# Fitting a nanobody to the helices and strand edge of an HK97 gp10 family phage protein

This site on an HK97 gp10 family phage protein poses two chemical problems at once. A strand offers backbone groups that need hydrogen-bond partners, while the helices beside it present methionines, leucines and aromatic rings, interspersed with charged residues. A binder has to align its backbone with the strand and fit its side chains to that uneven surface.

Target sequence: MAADIDRIVVNTEKRMLLVMKQSLINAINEMQTPVGKGGKMRVDTGFLRASGQASLNGMPSGPSMKPKEGSFDWSSTQTEATIGSMQFGAVLHWAWTANYARYREAYDGFMYSTLQNWQQIVDKVVAEAKARFP

Starting nanobody (VHH): QVQLQESGGGLVQAGGSLRLSCAASGTTSSINLSGWYRQAPGKERELVASIDNGGRTSYADSVKGRFTISRDNAKNTVYLQMNSLKPEDTAVYYCAVARLGRGRIPFLNFYWGQGTQVTVSS

Computed backbone of the complex, before any changes:
């Protein structure tokens, strides 16, 4: 009986942690969605979007000024790996390192608008988790 | 290490009240988005209440009128006032907090706690 109760508590924590991780991944992907694809982030060179980074070890560091050469693509792969390693009590740090990011957020609201949608983001994740981990 | 600490859970009789607190150790900016989640064994995971960066609140239908979420940005603490508690409110309650940093770069710090047990006896 005591071992079964402990196992039930541990399973509940794991299921909630998965919901929280996926909700955060989905929120960041929404913040990173360009205007032309239904989001709010205007994309010119792509540097702003590419400067978005996740970290568990303090504020992300990265280029604040656009490099002279190179393509500016962003993939969720690093973000998903970083969030996937989180435990309860951890802090995810997400930031855009581009030095103009604060003006673009003030104008476009890609982070603010996503946070306004948090309930819907979580509700969708809960519905999907129910289908995958009944 | 920086952690999100929930407190205020416990055993309470039906009709009673509890106030959950969620304090984020660490630094800096105002809390901009907070949520309380709950799950009981054998029941669905549920976002119970949230408060966004503009102060707009949202509640699950099961708790509307009984629960109130609030935040104190000076203390980096989020509260869930739970009134008129029912046995079906019995669950582990988890806090999650997001902070929007205002500095040279915009940032989002996201925290979630280890959970606190609430048990409502009939």
């Amino acid at each position: 009986m005591a071992a079964d109760i402990d196992r039930i508590v541990v399973n509940t924590e794991k299921r909630m942690l998965l919901v929280m991780k996926q909700s955060l991944i989905n929120a960041i992907n929404e913040m990173q969605t360009p205007v032309g694809k239904g989001g709010k982030m205007r994309v010119d060179t792509g540097f702003l979007r590419a400067s978005g980074q996740a970290s568990l070890n303090g504020m992300p560091s990265g280029p604040s000024m656009k490099p002279k050469e190179g393509s500016f693509d962003w993939s969720s792969t690093q973000t998903e790996a970083t969030i996937g390693s989180m435990q309860f009590g951890a802090v995810l740090h997400w930031a855009w390192t581009a030095n103009y990011a604060r003006y673009r957020e003030a104008y476009d609201g890609f982070m603010y608008s996503t946070l306004q949608n948090w309930q819907q983001i979580v509700d969708k994740v809960v519905a999907e988790a129910k289908a995958r981990f009944p | 290490q920086v952690q999100l600490q929930e407190s205020g859970g416990g055993l309470v009789q039906a009709g009673g009240s509890l106030r959950l607190s969620c304090a984020a150790s660490g630094t800096t900016s105002s809390i901009n988005l907070s949520g309380w989640y709950r799950q009981a064994p054998g029941k669905e995971r549920e976002l119970v209440a949230s408060i966004d960066n503009g102060g707009r609140t949202s509640y699950a239908d099961s708790v509307k009128g009984r629960f109130t979420i609030s935040r104190d940005n000076a203390k980096n603490t989020v509260y869930l006032q739970m009134n008129s508690l029912k046995p079906e409110d019995t669950a582990v309650y988890y806090c999650a907090v997001a902070r929007l940093g205002r500095g040279r770069i915009p940032f989002l710090n996201f925290y979630w706690g280890q959970g606190t047990q609430v048990t409502v006896s009939s």

Residues are numbered sequentially along each chain, without an antibody numbering scheme. All structures and binding effects described here are computed rather than measured.

In the starting model, the binder's CDR3 runs along the strand, with Pro106, Leu108 and Phe110 making backbone hydrogen bonds to target Trp96, Trp94 and Leu92. Binder framework residues, including Tyr37 and Trp112, cover the neighboring helices. Each variant is built on and compared with the baseline, meaning the best design so far.

## p.Asp52Thr

With p.Asp52Thr in CDR2, the nanobody is predicted to bind more weakly. Neither side chain keeps a steady hold on the target, so local contacts do not explain this. The losses are remote: binder Tyr94 leaves target Phe88, and binder Trp112 loses both its contact with target Leu17 and its backbone hydrogen bond to Gly89. Aspartate stays.

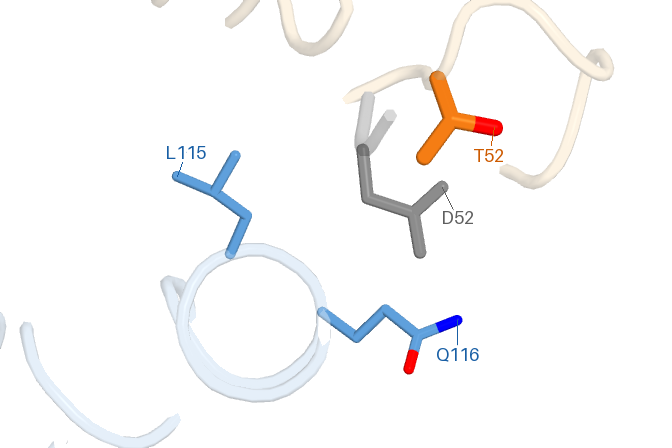
The p.Asp52Thr site near target Leu115 and Gln116, with the old side chain gray, the new one orange and target residues blue. Throughout, dashed lines are the polar contacts of just the one model drawn; a bond that most other predictions lack is treated as absent in the text.

## p.Gly103Trp

Predicted binding is essentially unchanged by p.Gly103Trp in CDR3. Glycine only grazes target Arg102, whereas tryptophan hydrogen-bonds to it through the backbone. Binder Leu100 and Pro106 also reach target Tyr112 and Glu105, respectively. The indole itself finds nothing to pack against, which may be why it adds little. The baseline keeps glycine.

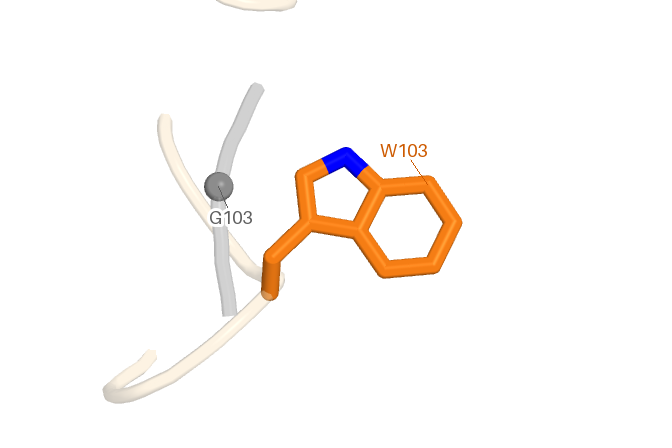
The p.Gly103Trp site, with the old binder overlaid on the new pose and no target residue near enough to draw.

## p.Ser58Gly and p.Leu108Tyr

Combining p.Ser58Gly with p.Leu108Tyr is predicted to diminish binding sharply. In the baseline, binder Ser58 hydrogen-bonds to target Gln119, and binder Leu108 lies against target Trp94 and Leu115. The variant cannot be placed reliably on the target, so its contacts are unknown. This pair alone cannot show which substitution is responsible, and neither is kept.

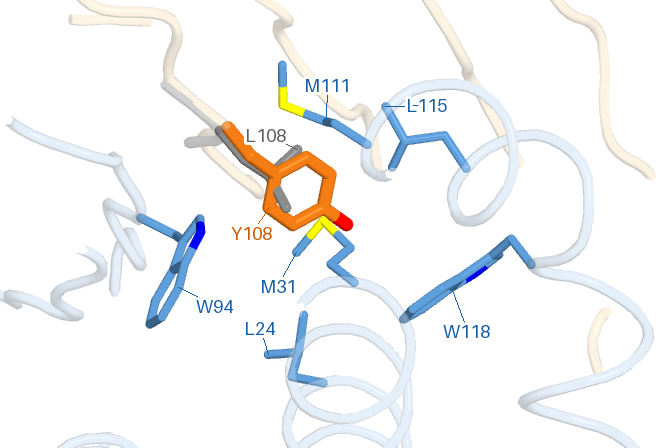
The p.Leu108Tyr site among target Leu24, Met31, Trp94, Met111, Leu115 and Trp118.

## p.Phe107Tyr and p.Leu108Asp

The pair p.Phe107Tyr and p.Leu108Asp leaves predicted binding about the same, but in a different pose. Binder residue 107 trades target Met59 and Ala95 for Phe133. Binder Asp108 has no lasting contact, giving up leucine's packing and its backbone bond to target Trp94. The tie therefore does not show that the original hydrophobic site accepts a charge. The baseline stands.

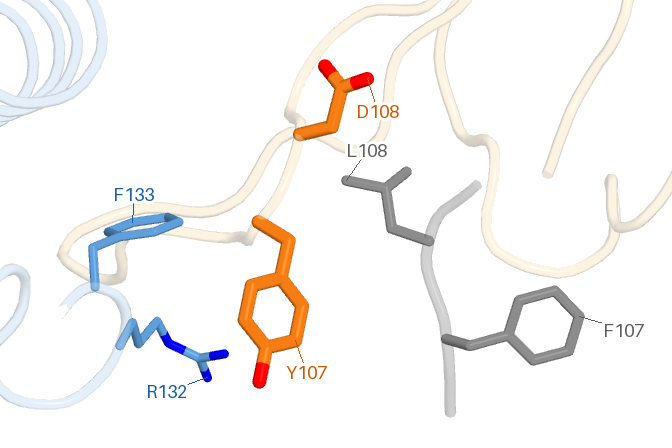
The p.Phe107Tyr and p.Leu108Asp sites with target Arg132 and Phe133, the old binder overlaid on the new pose.

## p.Tyr111Lys

Predicted binding is reduced by p.Tyr111Lys at the end of CDR3. Lysine preserves tyrosine's contact with target Val91 and adds a hydrogen bond to the backbone of target Gly89, while binder Leu33 loses target Leu115. The new bond apparently fails to offset poorer packing, and tyrosine is retained.

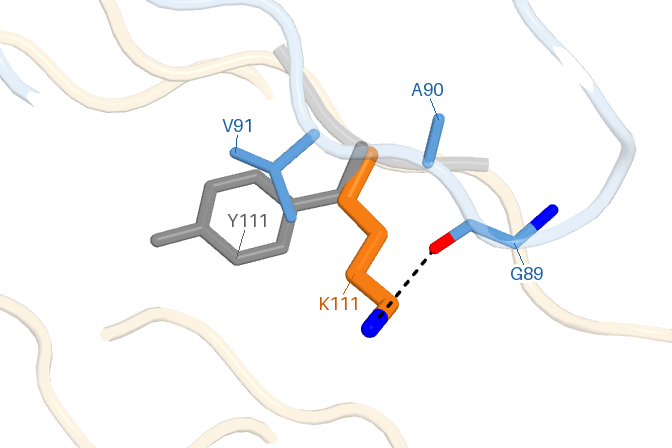
The p.Tyr111Lys site beside target Gly89, Ala90 and Val91.

## p.Asn53Leu

The CDR2 substitution p.Asn53Leu is predicted to boost binding. Asparagine merely brushes target Tyr112, but leucine settles against Tyr112, Leu115 and Gln116 on that helix. A nonpolar side chain plausibly covers these ring and aliphatic surfaces better than an amide, which is costly to strip of water. Binder Arg102 also gains contact with target Tyr112, and binder Pro106 with target Glu105, though binder Arg45 leaves target Val19. This variant becomes the baseline.

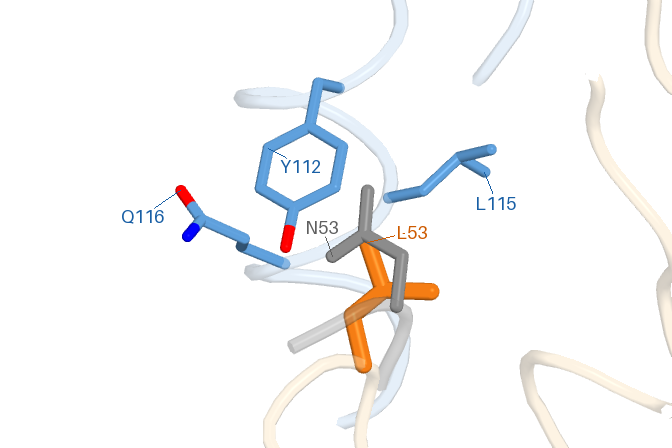
The p.Asn53Leu site with target Tyr112, Leu115 and Gln116.

## p.Leu108Tyr

Carrying p.Leu108Tyr as its only new substitution, the nanobody is predicted to bind far more weakly. Binder Leu108 contacts target Leu115 and pairs with the backbone of Trp94, whereas tyrosine yields no trustworthy pose. This substitution could thus account for the earlier paired result by itself. Tyrosine may be a poor match for these nonpolar surroundings, and it is discarded.

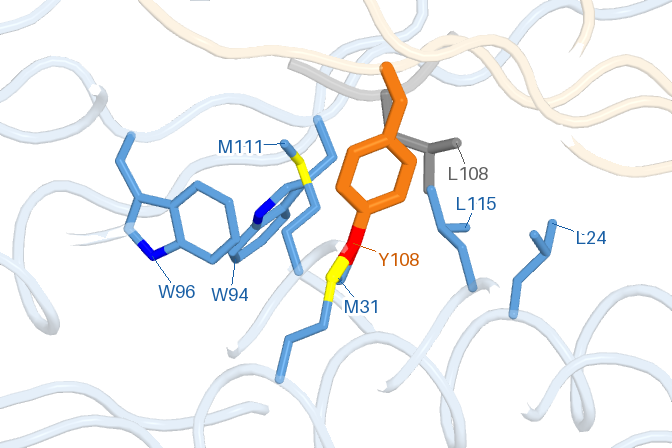
The p.Leu108Tyr site among target Leu24, Met31, Trp94, Trp96, Met111 and Leu115.

## p.Gly103Pro

Predicted binding is greatly reduced with p.Gly103Pro. A backbone hydrogen bond to target Arg102 replaces glycine's glancing contact, but binder Leu53 loses target Leu115 and Gln116, and the salt bridge from binder Arg102 to target Glu105 breaks. Since the much larger tryptophan is tolerated, proline's restricted backbone is a likelier cause than bulk. Glycine remains.

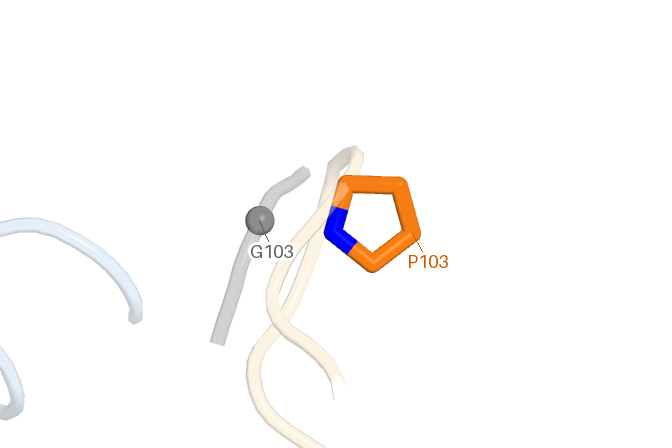
The p.Gly103Pro site, with no target residue close enough to show.

## p.Phe110Asp

In CDR3, p.Phe110Asp is predicted to diminish binding severely. The binder's phenylalanine rests against target Leu24 and Trp118 while its backbone pairs with Leu92. With aspartate, no dependable pose emerges. Replacing that ring probably both leaves a gap and puts a charge against hydrophobic side chains. The baseline keeps phenylalanine.

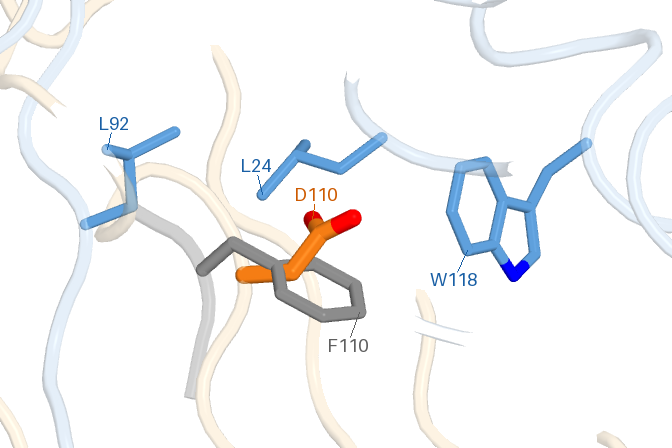
The p.Phe110Asp variant overlaid on the earlier pose, with target Leu24, Leu92 and Trp118.

## p.Ser58Leu and p.Pro106Tyr

A variant with p.Ser58Leu and p.Pro106Tyr is predicted to bind more weakly. Locally, both look useful. Binder Leu58 makes fuller contact with target Gln119 than serine does, and binder Tyr106 keeps proline's partners while adding target Met111 and a backbone bond to Trp96. However, binder Leu53 loses target Gln116, and binder Arg102 leaves target Glu105 and Tyr112 to sit beside the target's own Arg102. Repulsion between the arginines may outweigh the gains, though neither substitution can be singled out. Both are dropped.

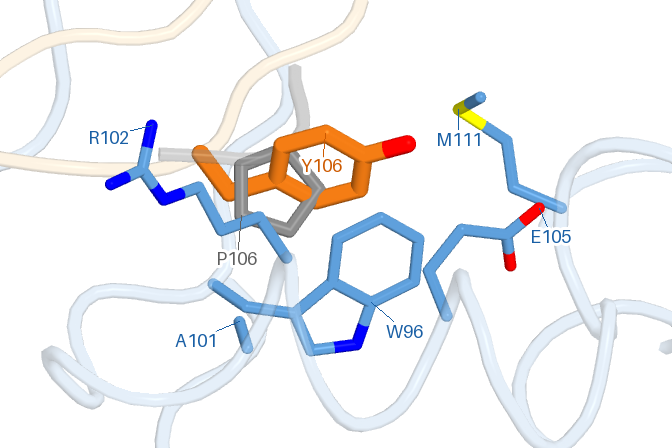
The p.Pro106Tyr site with target Trp96, Ala101, Arg102, Glu105 and Met111.

## p.Arg102Gly and p.Leu108Gly

When p.Arg102Gly accompanies p.Leu108Gly, predicted binding is much reduced, and the pose is uncertain. Gone are the arginine that engages target Glu105 and Tyr112 and the leucine that meets target Leu115. Two extra glycines could also make CDR3 floppier. These effects cannot be separated here, and the baseline holds.

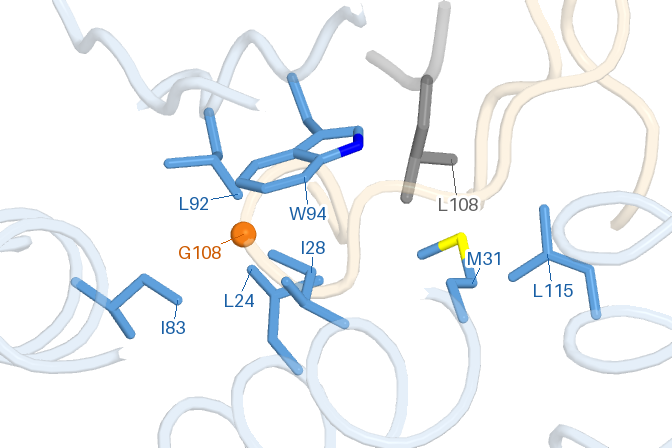
The p.Leu108Gly site overlaid on the earlier pose, with target residues including Ile28, Met31, Trp94 and Leu115.

## p.Ile105Val and p.Pro106Leu

With p.Ile105Val and p.Pro106Leu, the nanobody is predicted to bind more tightly. Binder residue 105 only skims target Ala95 and Trp96 in either form. Binder Leu106 retains proline's contacts with target Trp96, Ala101, Arg102 and Glu105 and extends to target Phe110 and Met111. It also makes a backbone hydrogen bond with Trp96 that the baseline lacks.

Elsewhere, binder Arg45 regains target Val19, while salt bridges to target Lys130 and Glu105 disappear. The contacts suggest that leucine's deeper packing drives the gain, but no variant isolates it. Both substitutions enter the baseline.

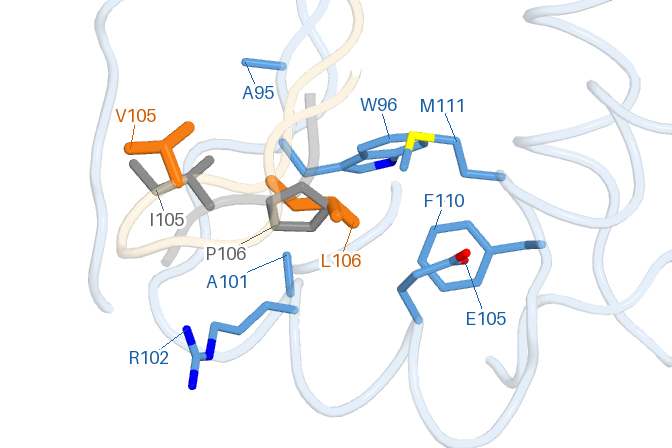
The p.Ile105Val and p.Pro106Leu sites with target residues including Ala95, Trp96, Phe110 and Met111.

## p.Leu106Ile

The isomeric swap p.Leu106Ile is predicted to diminish binding greatly. Isoleucine keeps the backbone bond and all of leucine's partners except target Phe110. Branching closer to the backbone may stop it from filling the far end of this pocket, although that is a small visible change for so large an effect. Leucine stays.

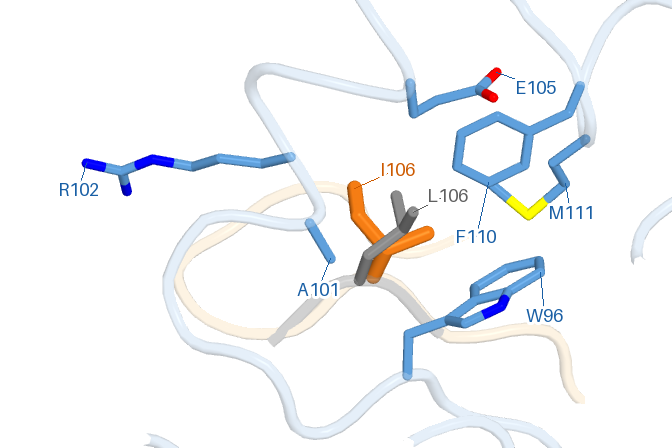
The p.Leu106Ile site with target Trp96, Ala101, Arg102, Glu105, Phe110 and Met111.

## p.Leu108Phe

Predicted binding is improved by p.Leu108Phe. Like leucine, phenylalanine touches target Met31 and Leu115 and pairs with the Trp94 backbone, but it adds packing against target Ile28, Trp94 and Met111. Binder Leu33 loses target Leu115. The ring seems to fill the hydrophobic pocket more completely. That points to the hydroxyl as tyrosine's problem, although tyrosine was tried on earlier baselines. Phe108 is carried forward.

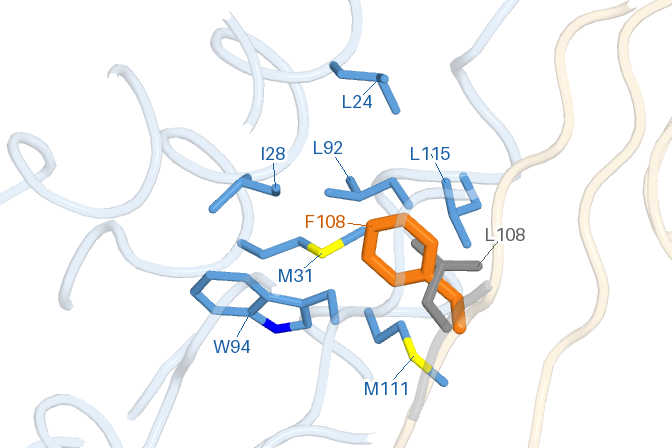
The p.Leu108Phe site with target residues including Ile28, Met31, Trp94, Met111 and Leu115.

## p.Gly103Thr

The p.Gly103Thr variant is predicted to bind more weakly. Where glycine hardly meets target Arg102, binder Thr103 and Arg104 both form backbone hydrogen bonds to it. Meanwhile, binder Tyr37 loses target Met16, and binder Arg45 moves away from target Arg15, giving up packing but also a like-charge encounter. A branched residue may adjust the loop enough to shift the framework. It is not kept.

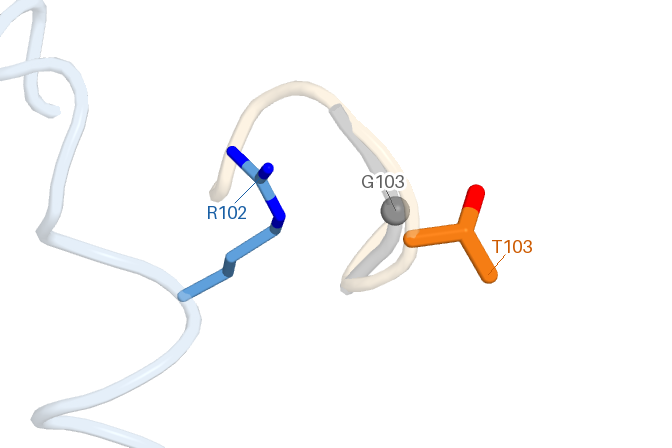
The p.Gly103Thr site beside target Arg102.

## p.Gly103Trp and p.Leu106Lys

Together, p.Gly103Trp and p.Leu106Lys are predicted to diminish binding markedly. Binder Trp103 again makes a backbone bond to target Arg102, while binder Lys106 keeps leucine's contacts apart from target Phe110. Because tryptophan alone is neutral in the starting design, suspicion falls on lysine, whose charge may suit this largely nonpolar pocket poorly despite nearby target Glu105. Neither substitution is adopted.

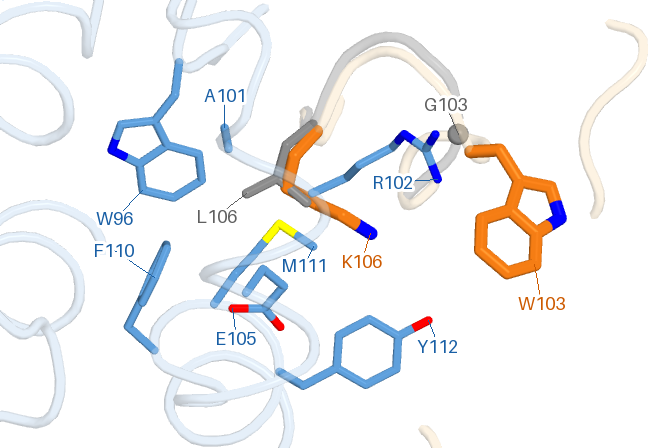
The p.Leu106Lys and p.Gly103Trp sites with target residues including Trp96, Arg102, Glu105 and Phe110.

## p.Leu106Phe and p.Tyr111Ile

For p.Leu106Phe with p.Tyr111Ile, predicted binding is strongly reduced. Binder Ile111 still meets target Val91, and binder Phe106 keeps its backbone bond but misses target Phe110. Binder Leu53 loses target Leu115, and scattered new contacts, such as binder Val105 with target Met59, do not compensate. A flat ring may be the wrong shape at 106, though removing Tyr111 could also contribute. The baseline is retained.

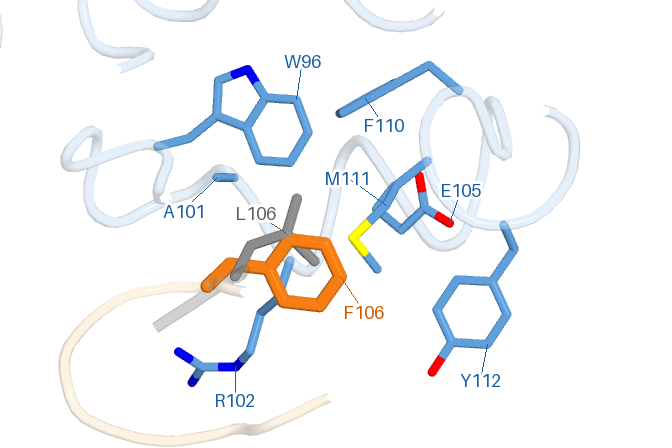
The p.Leu106Phe site with target residues including Trp96, Glu105, Phe110 and Met111.

## p.Leu33Tyr

In CDR1, p.Leu33Tyr makes no appreciable difference to predicted binding. Either side chain lies against target Trp118. Binder Phe108 gains target Leu92, while binder Ser50 loses a hydrogen bond to target Gln119, possibly an even trade. Leucine remains.

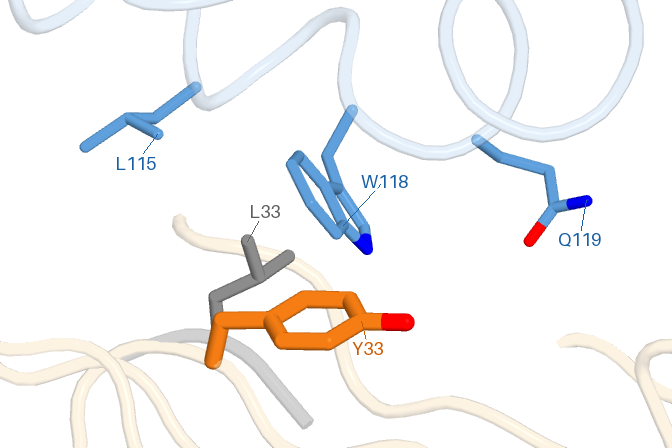
The p.Leu33Tyr site with target Leu115, Trp118 and Gln119.

## The resulting design

The best design carries p.Asn53Leu, p.Ile105Val, p.Pro106Leu and p.Leu108Phe. It is predicted to bind far more tightly than the starting nanobody, and its interface is modelled with confidence.

Final sequence: QVQLQESGGGLVQAGGSLRLSCAASGTTSSINLSGWYRQAPGKERELVASIDLGGRTSYADSVKGRFTISRDNAKNTVYLQMNSLKPEDTAVYYCAVARLGRGRVLFFNFYWGQGTQVTVSS

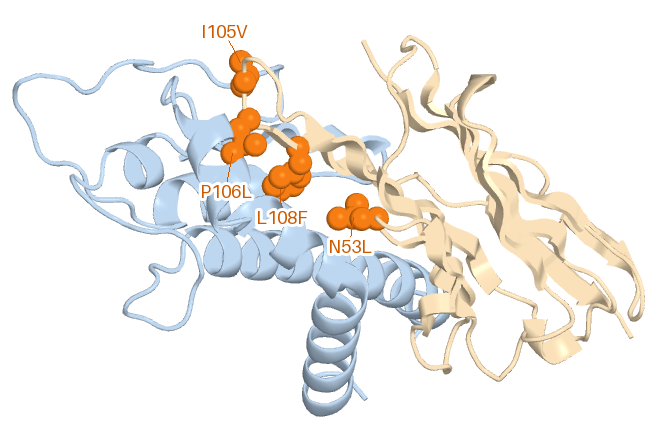
The whole final complex, with the target pale blue, the binder pale orange and side chains that differ from the start as orange spheres.

## What this target wants from a binder

The predictions favor a CDR3 that pairs with the target strand while alternating side chains fill the hydrophobic pockets alongside it. Binder position 106 does best with leucine, the only residue tried there that reaches target Phe110. Position 108 favors phenylalanine, and the binder's Phe110 is worth preserving against target Leu24 and Trp118. Outside CDR3, leucine at binder position 53 covers the helix around target Tyr112, while framework Tyr37, Tyr94 and Trp112, never varied here, supply aromatic packing around target Met16.

On the binder, the predictions argue against tyrosine at 108, isoleucine at 106, aspartate at 110, lysine at 111, threonine at 52, and proline or threonine in place of Gly103. Lysine or aromatic rings at 106 and glycine at 108 also look unfavorable, though that evidence comes from paired substitutions. An extra hydrogen bond at the rim is no assurance of a gain. What the models reward is well-shaped nonpolar packing that leaves the strand pairing intact.